Designing a minibinder for an Actinomycetota AsnC/Lrp protein

The target is a transcription regulator AsnC/Lrp ligand binding domain-containing protein from Actinomycetota, or possibly one domain of it: MINAIVLIDAEADLIPEAAQAVADVDGVSEVYSCAGDVDLIAIVKVRDHASIAEVITKHINRVRGVRSTTTHIAFQSYSSADVDAGFSIGE

The starting binder has 88 residues: SRERRFHRRVSRLLAERGYPQSGDLNAIGLPYAFTVFSAEPGEKRRAAREYERRAARMAREDIDSPEERRLLRSQFDDIAALIAELDR

The two are predicted to dock like this:
Amino acid sequence: MINAIVLIDAEADLIPEAAQAVADVDGVSEVYSCAGDVDLIAIVKVRDHASIAEVITKHINRVRGVRSTTTHIAFQSYSSADVDAGFSIGE
Amino acid sequence: SRERRFHRRVSRLLAERGYPQSGDLNAIGLPYAFTVFSAEPGEKRRAAREYERRAARMAREDIDSPEERRLLRSQFDDIAALIAELDR
Repeated sequence: MINAIVLIDAEADLIPEAAQAVADVDGVSEVYSCAGDVDLIAIVKVRDHASIAEVITKHINRVRGVRSTTTHIAFQSYSSADVDAGFSIGE
Repeated sequence: SRERRFHRRVSRLLAERGYPQSGDLNAIGLPYAFTVFSAEPGEKRRAAREYERRAARMAREDIDSPEERRLLRSQFDDIAALIAELDR
């Protein structure tokens, strides 16, 4: 699985609706509304890099209230609970 | 890390050439860069072509601006040239 972290700038009046709509997109596992300079953060989990582009371009960027997105491709995740379950470096 | 240094180089290239650092072009271009960069040396051309075919469909369906569609192709060409330079 490949993970992307998508930082979302959204229209303030539409943040709850946009957050839910982004969360409903296939390939989006979580969405957080945030304090600070970023309105929403979406976690995208897909099988390949082209699928990241499809999720963002076809779906996230088309959600009403989403003004702009910035994509970060995740290389490694770290978790005290999940070290053995899904993130074996030796695969 | 190697991936972090590559990301910095790609971001600098895209900024120098006037490509957006957000939005649809960025959302398509950045994963292209990592697809080709991460592929095995003998597989990079195949990986690039596969991505480009999917991206062409995305551009037809979801990118309304002819200018942005043209820039997408030039963005891929510039990224591919950077990767070739780094692999030398």

The site comprises a helical stretch of the target, from H49 to R62, and a strand running from S68 to I73, with D48 and F75 in flanking loops. Binder helix 2 touches both the helical stretch and the strand, helix 3 meets the target's charged residues, and helix 1 reaches target F75. Below, residues belong to the binder unless identified as the target's. All structures and binding outcomes here come from computational prediction, not from measurement.

1. What happens when E3->W, A27->L and E61->Q are made together? Affinity is expected to fall sharply. In the starting design, E3 rests against target F75, A27 sits on target I56, and E61 forms a salt bridge with target K58. The candidate cannot be placed reliably, so its contacts are unknown. Leucine may crowd a spot suited to alanine, and glutamine lacks the charge for the bridge, but no single substitution can be blamed. The starting design stays.

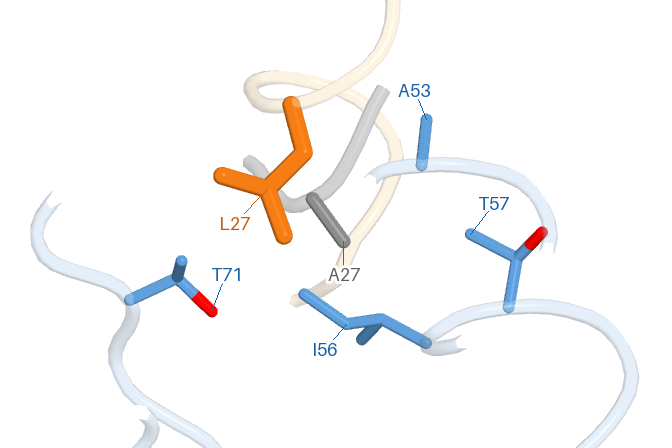
A27->L is shown with target A53, I56, T57 and T71, with the old side chain gray, the new one orange and target residues blue. Each close-up shows one of several predicted models, with close polar atoms joined by dashes; some don't hold up in repeat predictions, and the text doesn't count them.

2. How does the binder fare with S22->K and D62->N? The pair is expected to enhance affinity. Loop residue 22 trades a hydrogen bond to target S68 for glancing contact with target S68, T69 and T70. In helix 3, residue 62 loses its salt bridge to target K58 but still packs there and keeps a backbone hydrogen bond to target R62. These contacts do not explain the gain. Both substitutions are carried forward.

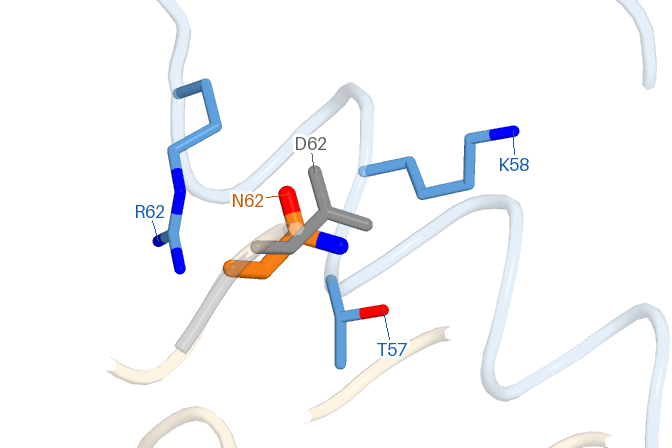
D62->N is shown with target T57, K58 and R62.

3. What do R4->K and I63->W do? They are expected to reduce affinity relative to the best design so far. R4 lies against target F75, whereas K4 finds no lasting partner. Loop residue 63, previously without stable contact, only grazes target R62 as tryptophan. The lost packing may outweigh that small addition, and neither substitution is kept.

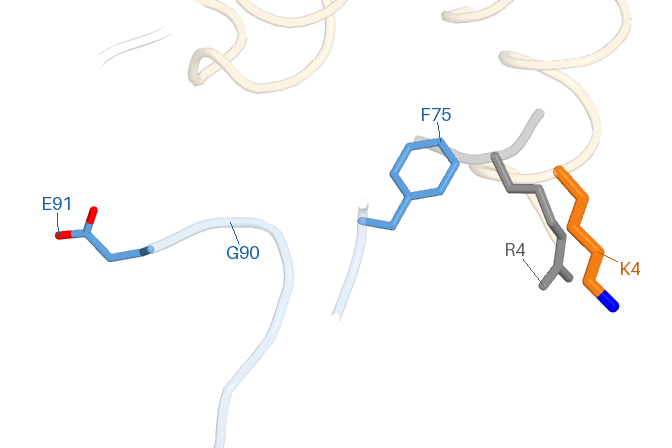
R4->K appears beside target F75, G90 and E91.

4. What follows from D24->L and L30->Y in helix 2? Lower affinity is predicted, and the candidate is set aside. D24 packs against target T57, hydrogen-bonds to target N61 and pairs with the charge of target R62; leucine keeps only the packing. Y30 merely brushes target I73, where L30 sits more firmly. N62 gains a hydrogen bond to target R62, but the E61 salt bridge and N62 packing with target K58 disappear. Losing aspartate's polar bonds is one plausible cause.

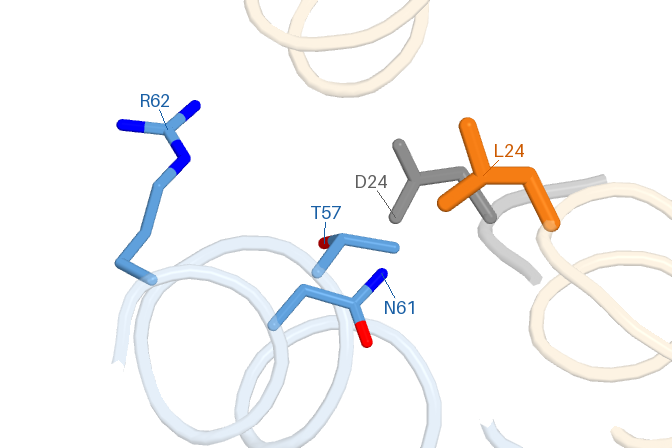
D24->L is drawn with target T57, N61 and R62.

5. How does P31->V, also in helix 2, affect binding? It is expected to enhance affinity and is adopted. Proline contacts target H49, I52 and I73, while valine contacts target A50, I52 and A53. L30 gains packing with target T71 and N62 with target T57, although N26 loses a hydrogen bond to the backbone of target T71. Valine probably fits this nonpolar patch better, and it restores a backbone NH that may steady the helix.

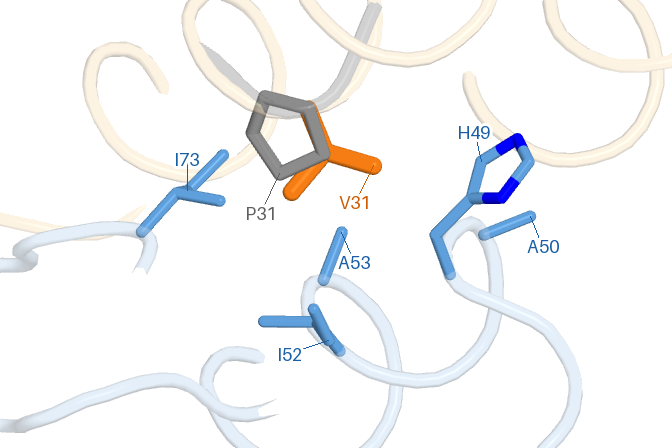
P31->V is shown among target H49, A50, I52, A53 and I73.

6. What is the effect of V31->G, R45->P and N62->F? Together they are expected to reduce affinity. Glycine gives up valine's packing and only skims target H49 and I73, while I28 loses contact with target T57. F62 lies against target T57, K58 and R62 without the earlier backbone hydrogen bond. Residue 45 has no stable target contact in either form, though proline could disturb helix 3. The causes cannot be separated, and all three substitutions are dropped.

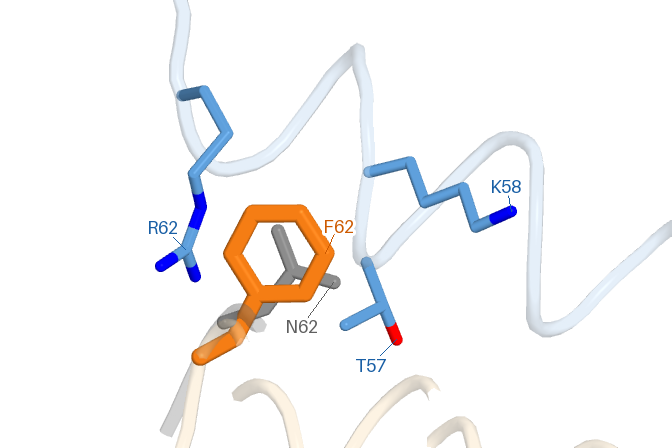
N62->F appears with target T57, K58 and R62.

7. What about V31->A alone? Predicted affinity declines. Alanine retains contact with target A53 but no longer reaches target A50 or I52. Since alanine generally favors helices, the result suggests that filling this patch matters more here than helix propensity. V31 stays.

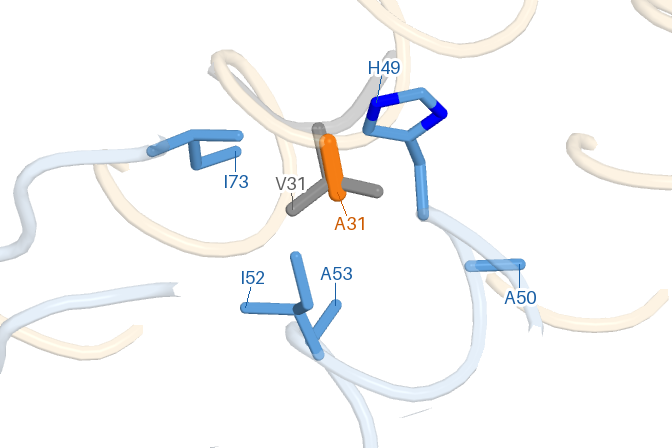
V31->A is drawn among target H49, A50, I52, A53 and I73.

8. How does a candidate with F34->L, M58->L and D64->Y compare? Its expected affinity is higher, making it the best design so far. L34 in helix 2 keeps contact with target H49 but releases target I73 and F75. L58 in helix 3 adds target K58 to methionine's contacts with target A53 and E54. Loop residue 64, previously without a steady partner, now lightly touches target T57 and R62. N62 gains a hydrogen bond to target T57, losing its packing with target K58 and backbone bond to target R62. Leucine at 58 may suit the nonpolar stems of the charged side chains, but the gain belongs to the set.

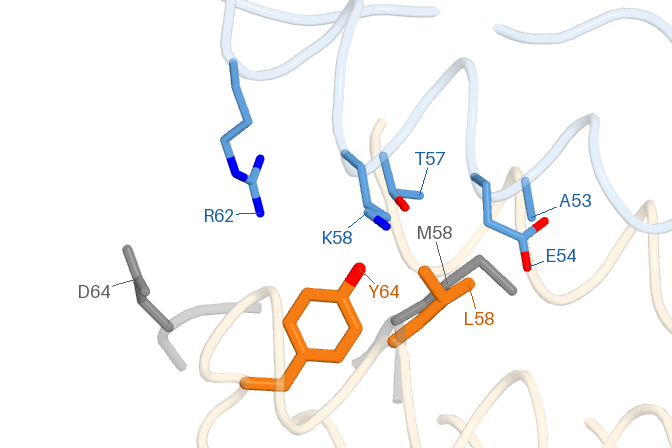
M58->L and D64->Y are shown with target A53, E54, T57, K58 and R62.

9. What does D24->M do? It is expected to reduce affinity greatly and is not kept. Aspartate engages target T57, N61 and R62, whereas the methionine candidate has no dependable binding arrangement. Like leucine in candidate 4, methionine cannot reproduce aspartate's hydrogen bond and salt bridge, which suggests that this position needs polar chemistry.

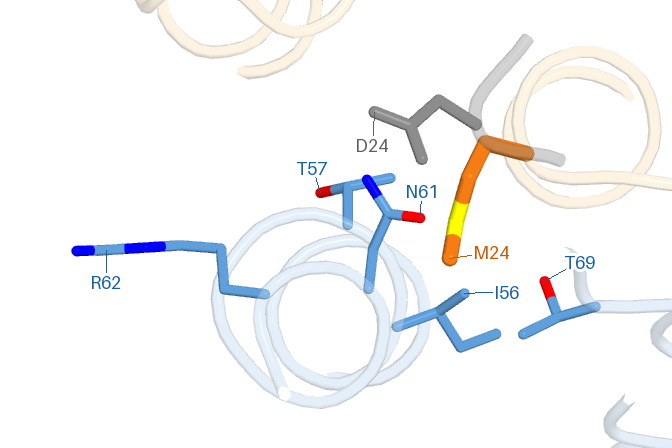
D24->M appears with target I56, T57, N61, R62 and T69.

10. What comes of E52->R and N62->D in helix 3? A large loss of affinity is predicted, so both are discarded. Beforehand, E52 has no consistent target contact, while N62 hydrogen-bonds to target T57 and leans on target R62. Afterward, the binder's placement is too uncertain to assign contacts. Aspartate lacks asparagine's side-chain hydrogen-bond donor, but the charge reversal at 52 could also unsettle the binder.

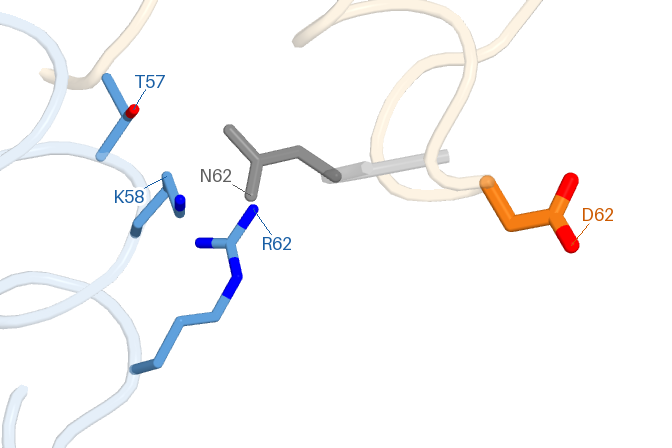
N62->D is shown with target T57, K58 and R62, with the candidate overlaid on the earlier design's pose.

11. How do E3->M and Y51->V change the prediction? Expected affinity drops steeply, and neither is retained. In the best design so far, E3 only grazes target F75, while Y51 in helix 3 rests on target A50. No trustworthy pose emerges for the candidate. Valine may be too short to replace tyrosine, although this pair does not isolate that effect.

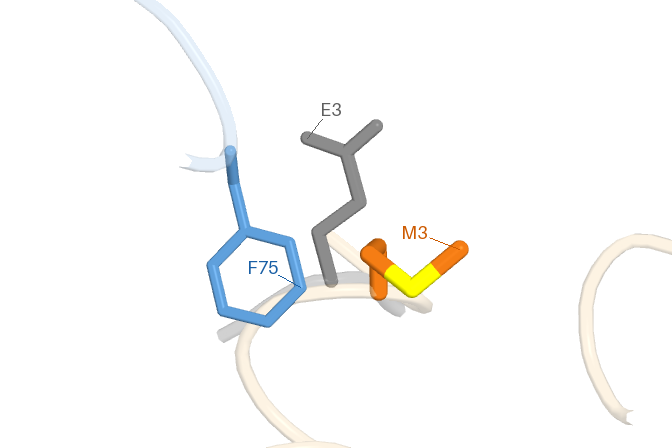
E3->M is drawn beside target F75.

12. What happens with R4->E and H7->L in helix 1? They are expected to enhance affinity, and both are carried forward. R4 has no steady contact at this stage, whereas E4 packs against target F75. L7 keeps histidine's contact with target F75 and adds target I73, while L58 slips off target A53. Better coverage of the hydrophobic patch at the strand's end is a likely reason, though neither substitution is tested alone.

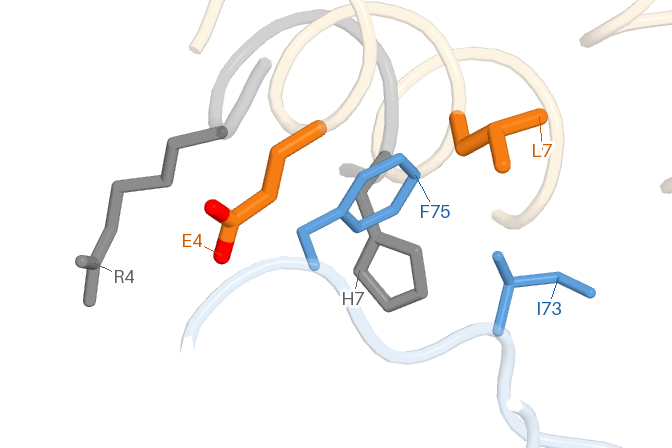
H7->L and R4->E appear with target I73 and F75.

13. Where do E4->R, A27->V and L58->M lead? The combination is expected to reduce affinity. Residue 4 still contacts target F75, and V27 adds target T71 to alanine's contact with target I56. M58 keeps target E54 but exchanges target K58 for target A53, while R54 stops packing against target E54. These shifts reveal no clear cause, and the best design so far is unchanged.

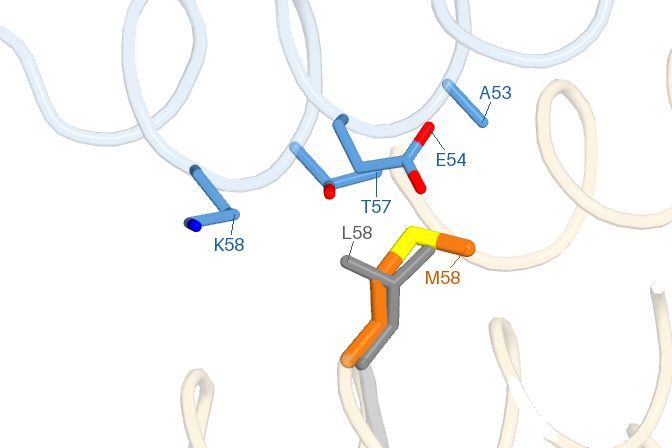
L58->M is shown with target A53, E54, T57 and K58.

14. How does L58->F fare? Affinity is predicted to be much lower, so leucine stays. Phenylalanine retains contact with target E54 and K58 and adds target A53. However, R54 loses its salt bridge to target D48 and its packing with target E54, and N62 loses its hydrogen bond to target T57. The bulky ring appears to gain contact at its neighbors' expense.

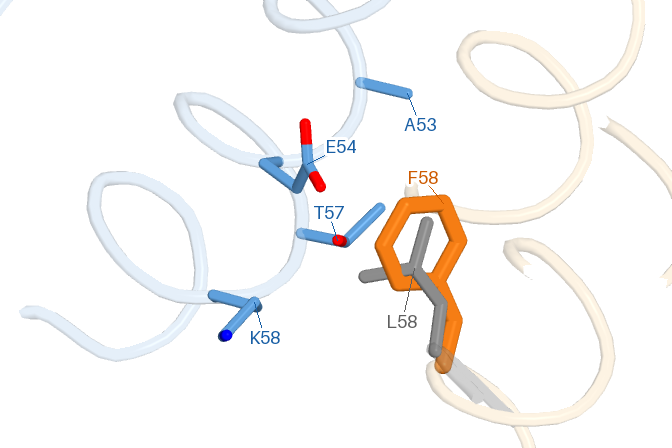
L58->F is drawn with target A53, E54, T57 and K58.

15. What if K22->S, L34->F and Y64->D restore the starting residues? This is expected to reduce affinity substantially, and the reversals are dropped. S22 replaces lysine's faint strand contacts with a hydrogen bond to target S68, and F34 adds target I2 to leucine's contacts with target H49 and F75. L58 also regains target A53. Meanwhile, residue 64 loses its light touch on target T57, and N62 loses its hydrogen bond to that threonine. That bond may matter, but the contacts do not readily explain so large a decline.

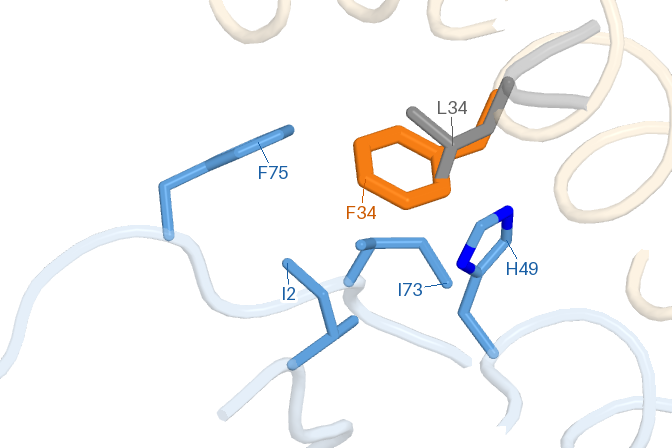
L34->F appears among target I2, H49, I73 and F75.

16. What is the result of Y51->N? A steep fall in affinity is expected, and Y51 is retained. Asparagine loses tyrosine's contact with target A50, and the binder shifts. D24 makes new contacts with target T69 and T71, but E3 leaves target F75, L7 leaves target I73, and G23 loses its backbone hydrogen bond with target T69. Consistent with candidate 11, the large ring seems to help set the binder's orientation.

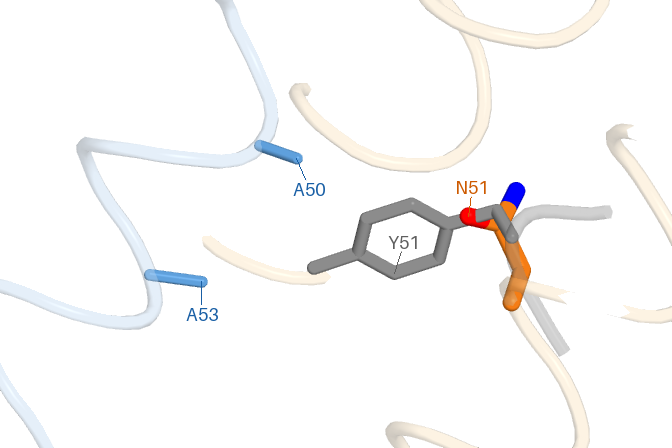
Y51->N is shown beside target A50 and A53.

17. What do T35->Q and N62->W bring? They are expected to reduce affinity markedly, and neither is adopted. T35 in helix 2 hydrogen-bonds to target H49, whereas glutamine only brushes target H49 and A50. W62 replaces hydrogen bonds to target T57 and R62 with packing against target K58 and R62. The salt bridges from R54 to target D48 and from E61 to target K58 also vanish. The larger side chains probably disrupt a closely fitted polar network, though their separate shares are unknown.

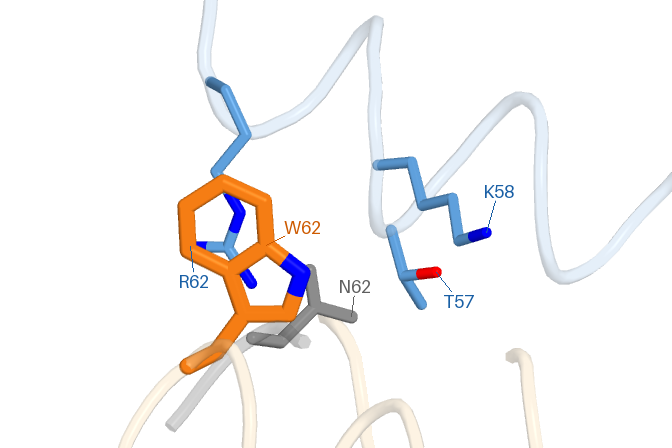
N62->W is drawn with target T57, K58 and R62.

The best design overall is candidate 12, which has a confidently modelled interface and is expected to bind far better than the starting design. It carries R4->E, H7->L, S22->K, P31->V, F34->L, M58->L, D62->N and D64->Y.

Its sequence is: SREERFLRRVSRLLAERGYPQKGDLNAIGLVYALTVFSAEPGEKRRAAREYERRAARLARENIYSPEERRLLRSQFDDIAALIAELDR

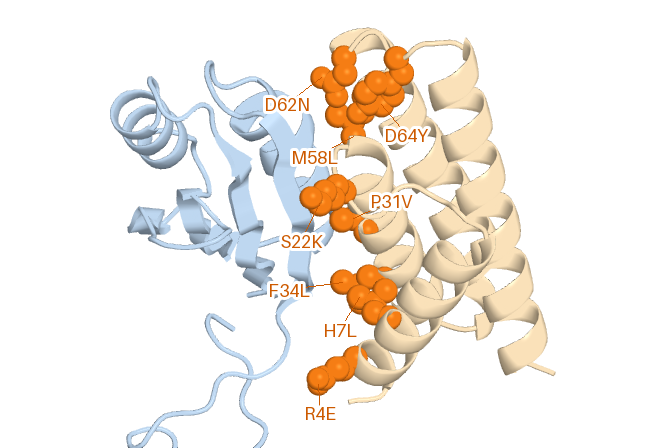
The whole final complex is shown with the target pale blue, the binder pale orange and side chains that differ from the start as orange spheres.

Against this target, the predictions favor nonpolar side chains sized to their patches. Valine at 31 covers target H49, A50, I52 and A53 and outperforms both proline and alanine. Nearby, A27 and I28 meet target I56 and T57. Tyrosine at 51 appears to brace the binder on target A50, while leucine suits position 58, against target E54 and K58. E4, L7 and L34 gather around target F75, although their support, like that for K22 and Y64, comes only from combined substitutions.

The predictions also favor compact polar residues around this packing: aspartate at 24 for target N61 and, on less direct evidence, threonine at 35 for target H49 and asparagine at 62 for target T57 and R62. The best design preserves the backbone bond from G23 to target T69, along with salt bridges from R54 to target D48 and E54 and from E61 to target K58. The modelled outcomes argue against hydrophobic replacements at 24, smaller side chains at 31 or 51, and aromatic bulk at 58 and probably 62, where added packing comes at the cost of polar bonds.